# Designing a minibinder against L-seryl-tRNA(Sec) selenium transferase

The target is L-seryl-tRNA(Sec) selenium transferase from Enterobacteriaceae.

Target sequence: MLTRSAEVIQIQAQRLQALLAAHYGAEFAVQVMPCLSQIGSGSLPVDRLPSAALTFTPHDGRGSHLESLAARWRELPVPVIGRIYDGRLWLDLRCLEDEQRFLEMLLK

Starting binder: GGESASEKSLIYYLKEFAELMKPLIDIKKRSGEFNEKTLALLYKQFEKFLKNNPGLHAEEILKDLSKKKFAKELKKVVA

The predicted pose of the binder on its target:
């Protein structure tokens, strides 16, 4: 299995950003930002790889909107797990395996 | 006919944009949410699309485009 470069992931993120902004954009700024993927052998991460993320920042700056969004995504039939830090919800796209299913989950 | 070159370019760009946005448009149509709120957000994304992909007549299109004209023409393209 080939490991995708950060540039390839960034191009994918840019395309998905347009779709997600057309759904979430009333409440959140949706951006493409660089990130580091943690890759580990189970209990301890051993490597970090350059990657790209979609970030969701509430327009009104309220952290409760981030917590509510994260909670809704955890409850999806195929859960979507992001990290909240620096006032944003971060979705690292390195591990995105099924783009179609991802969009069906998030654009409902 | 009576369509200008910029009007033909608008339809071309709308077709390209609709293909890009097809997953969202299809979902919103199925759920009954292909409404004014969704169209307003799509309009913002179309303006970015034209700015990021400047081609023939893109500036003229942006000057003349309104949310109402966008919504009318997009609905025809995705009908």
């Amino acid at each position: 299995m080939l490991t995708r470069s950060a540039e390839v992931i960034q191009i994918q993120a840019q395309r998905l950003q347009a779709l997600l902004a057309a759904h979430y954009g009333a409440e959140f700024a949706v951006q493409v930002m660089p990130c580091l993927s943690q890759i580990g052998s189970g209990s301890l991460p051993v490597d970090r790889l350059p990657s790209a993320a979609l970030t969701f920042t509430p327009h009104d700056g309220r952290g409760s909107h981030l917590e509510s969004l994260a909670a809704r995504w955890r409850e999806l039939p195929v859960p979507v797990i992001g990290r909240i830090y620096d006032g944003r919800l971060w979705l690292d796209l390195r591990c995105l395996e099924d783009e179609q299913r991802f969009l069906e989950m998030l654009l409902k | 006919g009576g369509e200008s070159a910029s009007e033909k370019s608008l339809i071309y760009y709308l077709k390209e944009f609709a293909e890009l946005m097809k997953p969202l448009i299809d979902i919103k149509k199925r759920s009954g949410e292909f409404n004014e709120k969704t169209l307003a957000l799509l309009y913002k994304q179309f303006e970015k699309f034209l700015k990021n992909n400047p081609g023939l007549h893109a500036e003229e299109i942006l000057k003349d485009l309104s949310k109402k004209k966008f919504a009318k023409e997009l609905k025809k393209v995705v009908a």

All structures and binding effects described here are computed predictions, not measurements.

## The binder's first two helices

The first variant gives the binder phenylalanine in place of Glu3, leucine in place of Ile27, lysine in place of Arg30 and isoleucine in place of Val77. Ile27 rests against target Leu103, Glu104 and Leu107, Arg30 forms a salt bridge with that glutamate, and the other two have no lasting contact. Together the mutations are predicted to weaken binding greatly. No reliable binding arrangement emerges, perhaps because even similar side chains differ in shape and reach. The starting design remains the baseline.

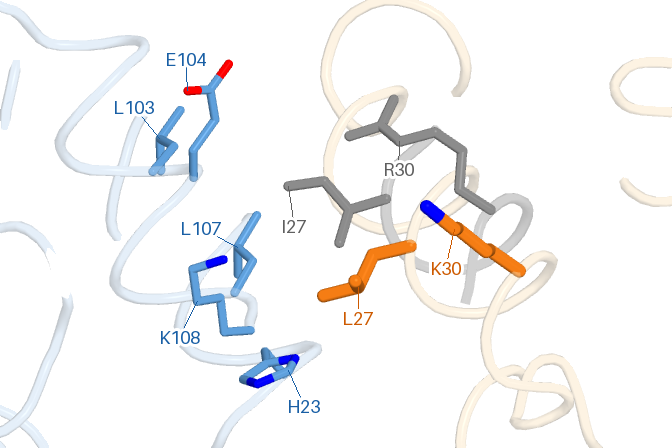
Leucine in place of Ile27 and lysine in place of Arg30 (old side chains gray, new orange), near target Leu103, Glu104 and Leu107 (blue). Throughout, dashed lines are the polar contacts of just the one model drawn; a bond that most other predictions lack is treated as absent in the text.

The next variant has methionine in place of Leu20, which grazes target Arg15 and Leu19, and phenylalanine in place of Leu24, which contacts target Leu19, Ala22, His23 and Leu107. It is more likely to bind, by the model, and becomes the baseline. Met20 meets target Ala18, Phe24 keeps the old partners except Leu19, and binder Lys28 and Leu41 lose some packing. The aromatic ring may suit this largely nonpolar patch, though either mutation could be responsible.

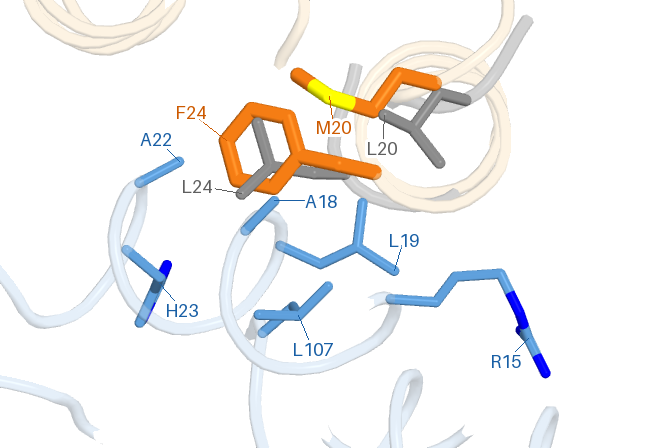
Methionine in place of Leu20 and phenylalanine in place of Leu24, near target Ala18, Ala22, His23 and Leu107.

Serine in place of Glu7, which has no stable target contact, comes with alanine in place of Leu41, a second-helix residue now only brushing target Ala22. The pair is predicted to strengthen binding greatly and is carried forward. Ala41 nestles against target Ala22, suggesting that a small side chain fits this spot more comfortably, although its effect is not isolated.

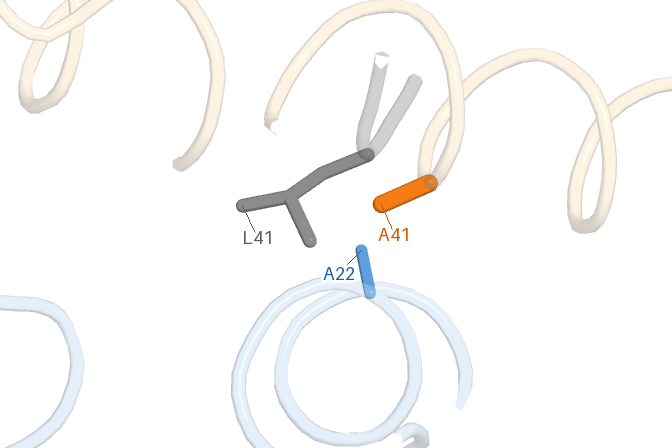
Alanine in place of Leu41, beside target Ala22.

Next come valine in place of Ile11, glutamate in place of Ser31, aspartate in place of Gly55 and isoleucine in place of Glu60. None of the old residues consistently touches the target. The set is predicted to strengthen binding, and all four enter the baseline. Glu31 just reaches target Lys108, possibly adding charge attraction. However, binder Arg30 now lies near that same positive charge and Ile27 loses target Leu103, so the contacts do not clearly explain the gain.

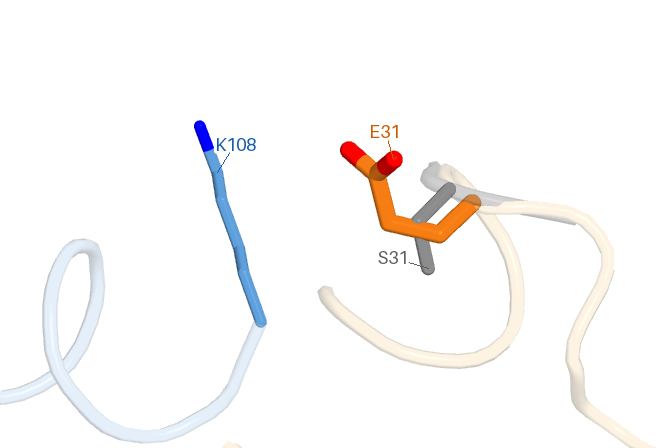
Glutamate in place of Ser31, beside target Lys108.

## The nonpolar center and its polar neighbors

Another variant puts methionine in place of Phe24, lysine in place of Glu31, proline in place of Ala41 and lysine in place of Gln45. Phe24 lies against target Ala22, His23 and Leu107, and Glu31 skims target Lys108. Ala41 and Gln45 share target Ala22, with Gln45 also reaching target Ala21. By the model, this variant is far less likely to bind. Its placement is uncertain; proline may distort the second helix, and Lys31 may repel target Lys108.

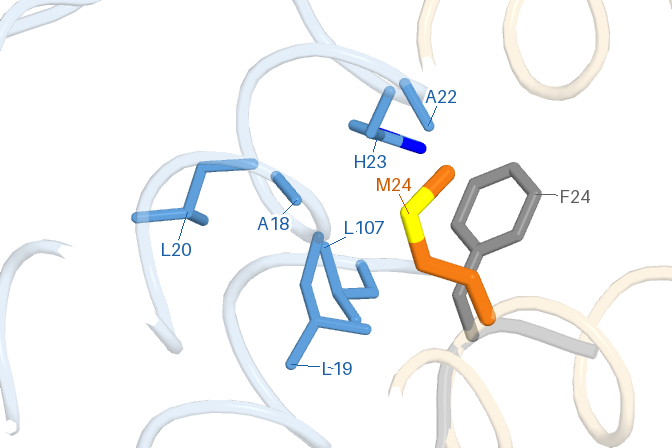
Methionine in place of Phe24, overlaid on the baseline pose near target Ala22, His23 and Leu107.

Glutamate in place of Met21 and isoleucine in place of Pro23 are combined with valine in place of Phe24 and phenylalanine in place of Arg30. Beside the Phe24 patch, Met21 covers target Ala18 and Leu19, Pro23 meets target Leu19 and Leu103, and Arg30 pairs with target Glu104. Predicted binding weakens sharply, and no dependable complex is found. A charge facing nonpolar residues and removal of the salt bridge are both plausible causes.

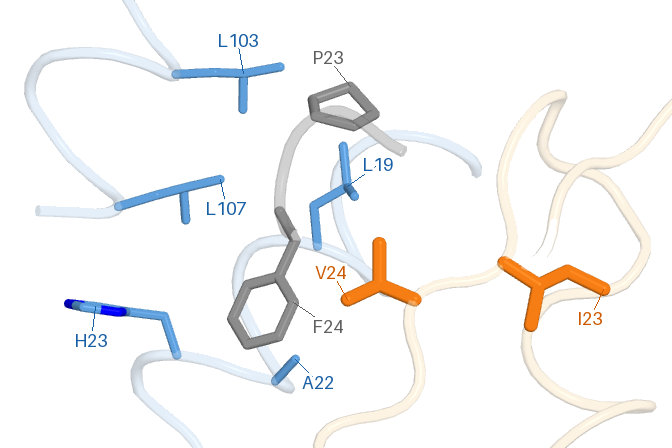
Valine in place of Phe24 and isoleucine in place of Pro23, overlaid on the baseline pose near target Leu19, His23 and Leu103.

Consider histidine in place of both Ile27 and Lys28. Ile27 contacts target Glu104 and Leu107, while Lys28 hydrogen bonds to target His23 and the Leu107 backbone. The mutations are predicted to weaken binding greatly. The histidines supply equivalent hydrogen bonds, but Phe24 loses target Leu107 and Arg30 loses its salt bridge. Hydrogen bonds apparently cannot compensate for the disturbance around them.

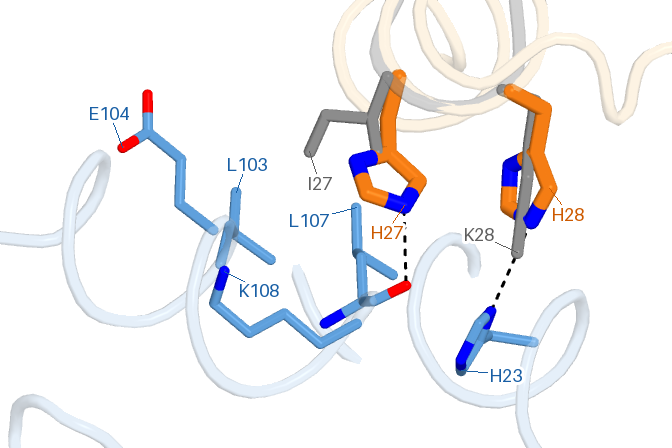
Histidine in place of Ile27 and Lys28, near target His23, Glu104 and Leu107.

Threonine in place of Met21 and methionine in place of Pro23 alter the residues covering target Ala18, Leu19 and Leu103. The resulting binder is much less likely to bind, by the model, and its contacts are uncertain. Threonine may be too short and polar here, while removing proline may reshape the helix.

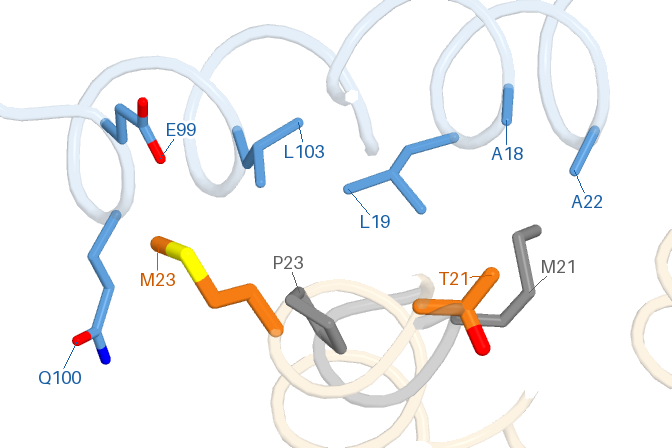
Threonine in place of Met21 and methionine in place of Pro23, near target Ala18, Leu19 and Leu103.

With tyrosine in place of Phe24 and aspartate in place of Ile27, two residues leaning on target Leu107 change together. The prediction is much weaker binding, with no trustworthy docked structure. Aspartate probably sacrifices nonpolar packing while bringing a negative charge toward target Glu104.

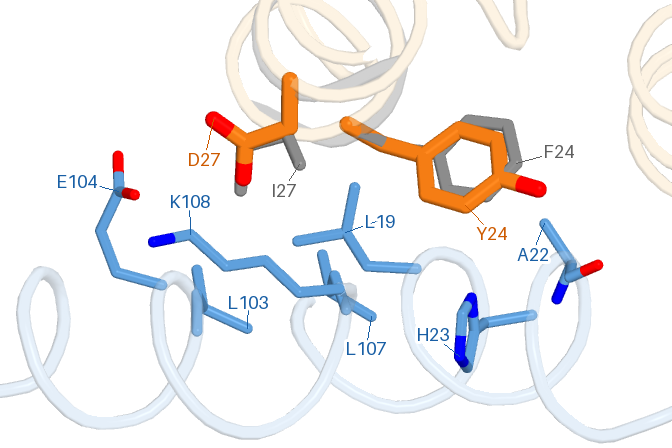
Tyrosine in place of Phe24 and aspartate in place of Ile27, overlaid on the baseline pose near target His23, Glu104 and Leu107.

A broader variant has glutamine in place of both Met21 and Phe24, leucine in place of Ile27 and threonine in place of Glu31. The old residues span the site from target Ala18 and Leu19 to Leu107 and Lys108. Binding is predicted to weaken severely. The model cannot place this binder with confidence, perhaps because polar amides are costly to bury against alanine and leucine.

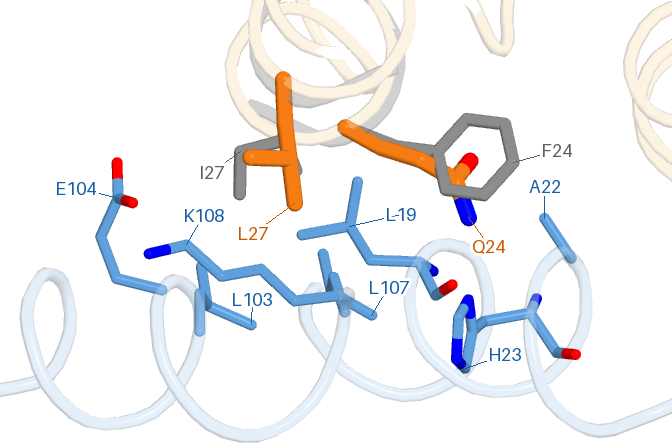
Glutamine in place of Phe24 and leucine in place of Ile27, overlaid on the baseline pose near target Ala22, Glu104 and Leu107.

Tyrosine in place of Phe24 returns, now with aspartate in place of Glu31. The old ring contacts target Ala22, His23 and Leu107, and the glutamate brushes target Lys108. This variant is less likely to bind, by the model. Tyr24 adds target Leu19, but Asp31 has no lasting contact, and target Leu103 trades binder Pro23 for Ile27. The added hydroxyl or the shorter acid may be the cost.

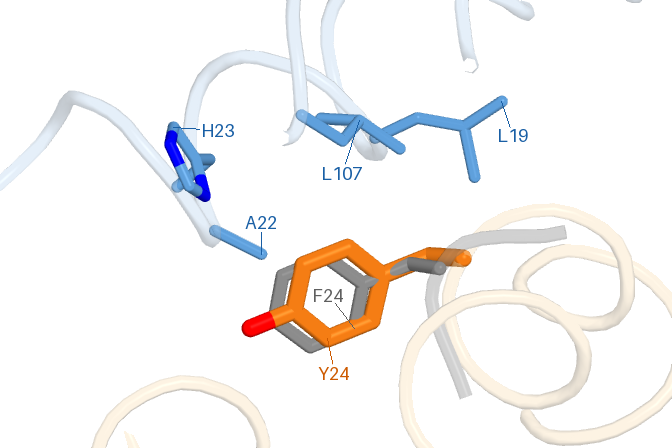
Tyrosine in place of Phe24, near target Leu19, Ala22, His23 and Leu107.

## The periphery and the helical face

Leucine in place of Phe34 and alanine in place of Glu59 affect a loop and the third helix, at positions without steady target contact. Predicted binding is essentially unchanged, and the baseline is kept. The new residues do not engage the target either, which probably explains the result.

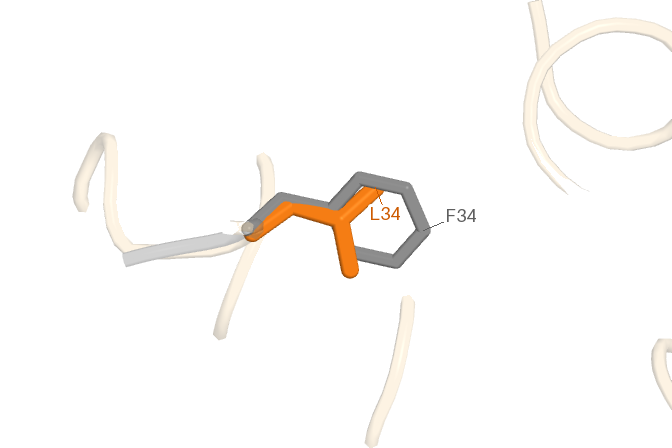
Leucine in place of Phe34, with no target residue near enough to show.

Lysine in place of Ile27, which adjoins target Glu104 and Leu107, is paired with methionine in place of Ala41, which adjoins target Ala22. The model makes binding far less likely and offers no firm arrangement. Although lysine could attract the glutamate, lost branched packing or crowding at position 41 may outweigh that.

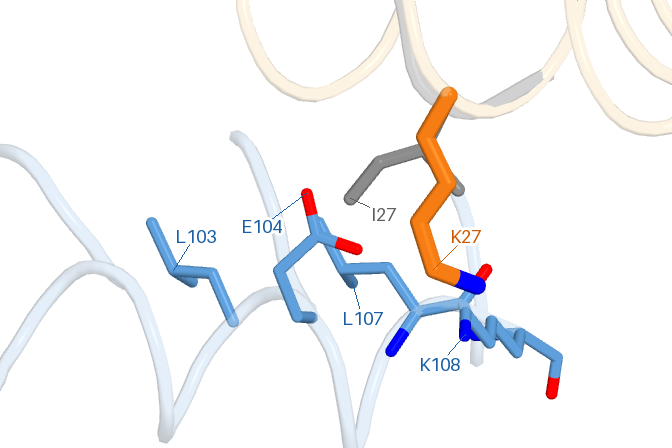
Lysine in place of Ile27, overlaid on the baseline pose near target Glu104 and Leu107.

The following variant carries glutamate in place of Ser7, glutamine in place of Met20, and leucine in place of both Phe24 and Glu31. Of these, only Phe24 has firm contacts, with target Ala22, His23 and Leu107. The combination is predicted to weaken binding. Leu31 rests on target Lys108, while Leu24 gains target Leu19 but loses His23, so the missing ring may matter.

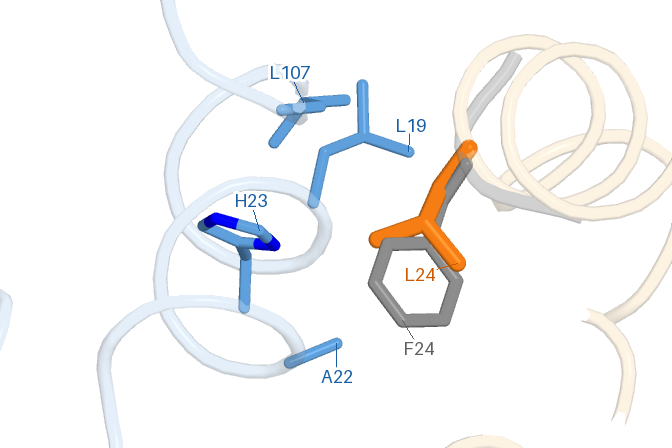
Leucine in place of Phe24, near target Leu19, Ala22, His23 and Leu107.

Now take threonine in place of Met20, phenylalanine in place of Met21, leucine in place of Pro23 and valine in place of Phe24. This cluster covers target Ala18, Leu19, Ala22, His23, Leu103 and Leu107. Modelled binding becomes much weaker, and the new contacts cannot be assigned. The face remains largely nonpolar, which suggests that shape matters as well as hydrophobicity.

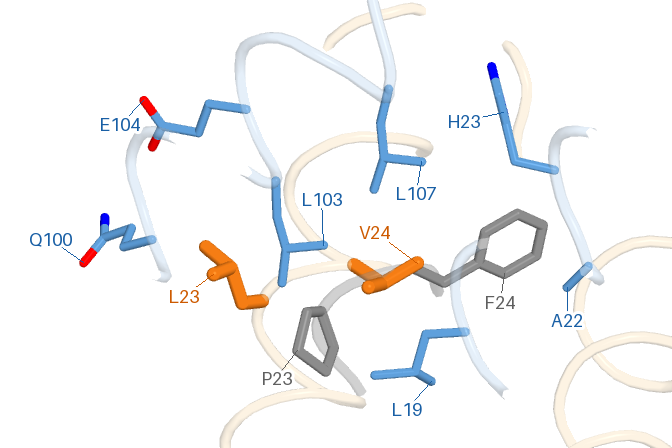
Valine in place of Phe24 and leucine in place of Pro23, near target Leu19, His23 and Leu103.

Phenylalanine in place of Met21 also appears with leucine in place of Met20, isoleucine in place of Arg30 and aspartate in place of Glu31. The methionines face target Ala18 and Leu19, and the charged pair faces target Glu104 and Lys108. These mutations are predicted to weaken binding greatly. Phe21 keeps the old partners and nearby residues gain packing, but Ile30 and Asp31 disengage and Gln45 loses target Ala21. The missing salt bridge is a likely contributor.

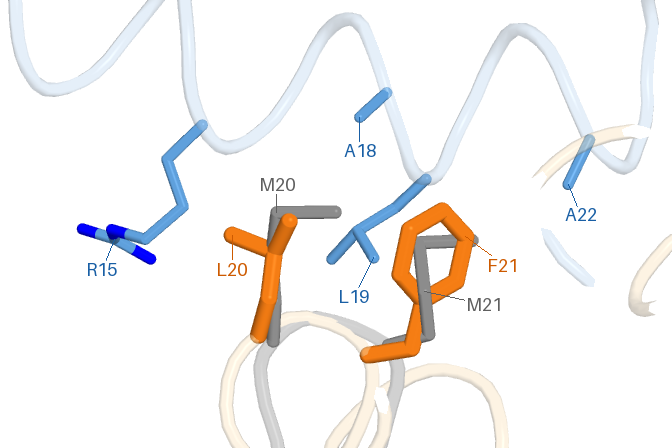
Phenylalanine in place of Met21 and leucine in place of Met20, near target Arg15, Ala18 and Leu19.

Leucine in place of Phe24 and asparagine in place of Ala41 change two neighbors of target Ala22. The variant is less likely to bind, by the model. Yet Leu24 adds target Leu19, and Asn41 hydrogen bonds to the backbone of target Ala22. The contacts alone do not explain the decline.

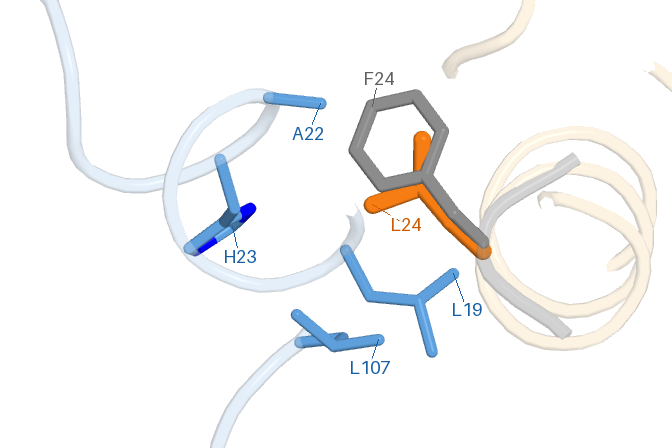
Leucine in place of Phe24, beside target Leu19, Ala22, His23 and Leu107.

Aspartate in place of Met20, which now only grazes target Ala18 and Leu19, accompanies leucine in place of Ile27, which meets target Glu104 and Leu107. A large weakening of binding is predicted. Asp20 skims target Leu19, and Leu27 keeps only target Leu107. Charge beside a nonpolar surface, altered branching, or both may be responsible.

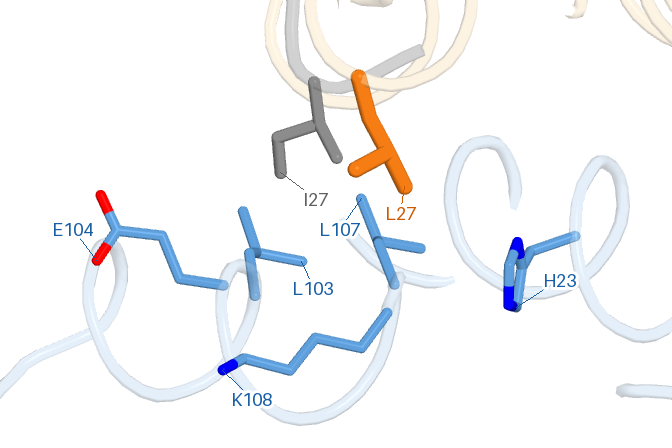
Leucine in place of Ile27, near target Glu104 and Leu107.

## The interface as a whole

The best design is the fourth variant, which has accumulated Ser7, Val11, Met20, Phe24, Glu31, Ala41, Asp55 and Ile60. By the model, it is far more likely to bind than the starting design, and its interface is predicted with confidence.

Final binder: GGESASSKSLVYYLKEFAEMMKPFIDIKKREGEFNEKTLAALYKQFEKFLKNNPDLHAEIILKDLSKKKFAKELKKVVA

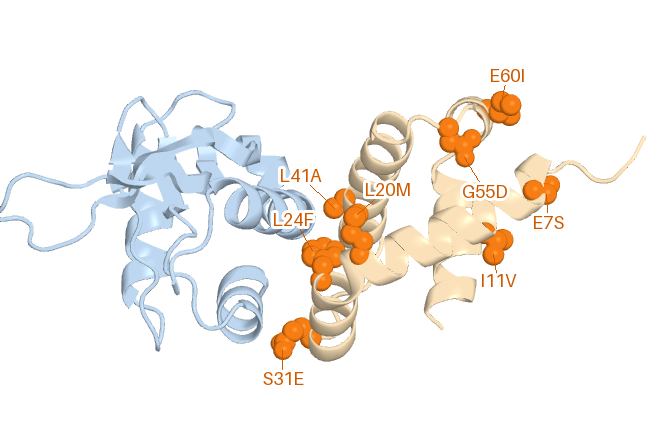
The final complex, with the target pale blue, the binder pale orange and side chains that differ from the start as orange spheres.

The predictions favor a closely fitted nonpolar face on the binder's first helix: Met21 against target Ala18 and Leu19, Pro23 against target Leu19 and Leu103, Phe24 against target Ala22, His23 and Leu107, and Ile27 against target Glu104 and Leu107. At its edge, they favor Lys28 for hydrogen bonding and Arg30 for the salt bridge to target Glu104. On the second helix, a small Ala41 joins Gln45 against target Ala22.

They disfavor polar or charged replacements at binder positions 21, 24 and 27, larger residues or proline at 41, and loss of Pro23 or Arg30. Even leucine at 27 appears only in variants predicted to bind much more weakly. Because every variant combines mutations, each of these preferences remains an inference.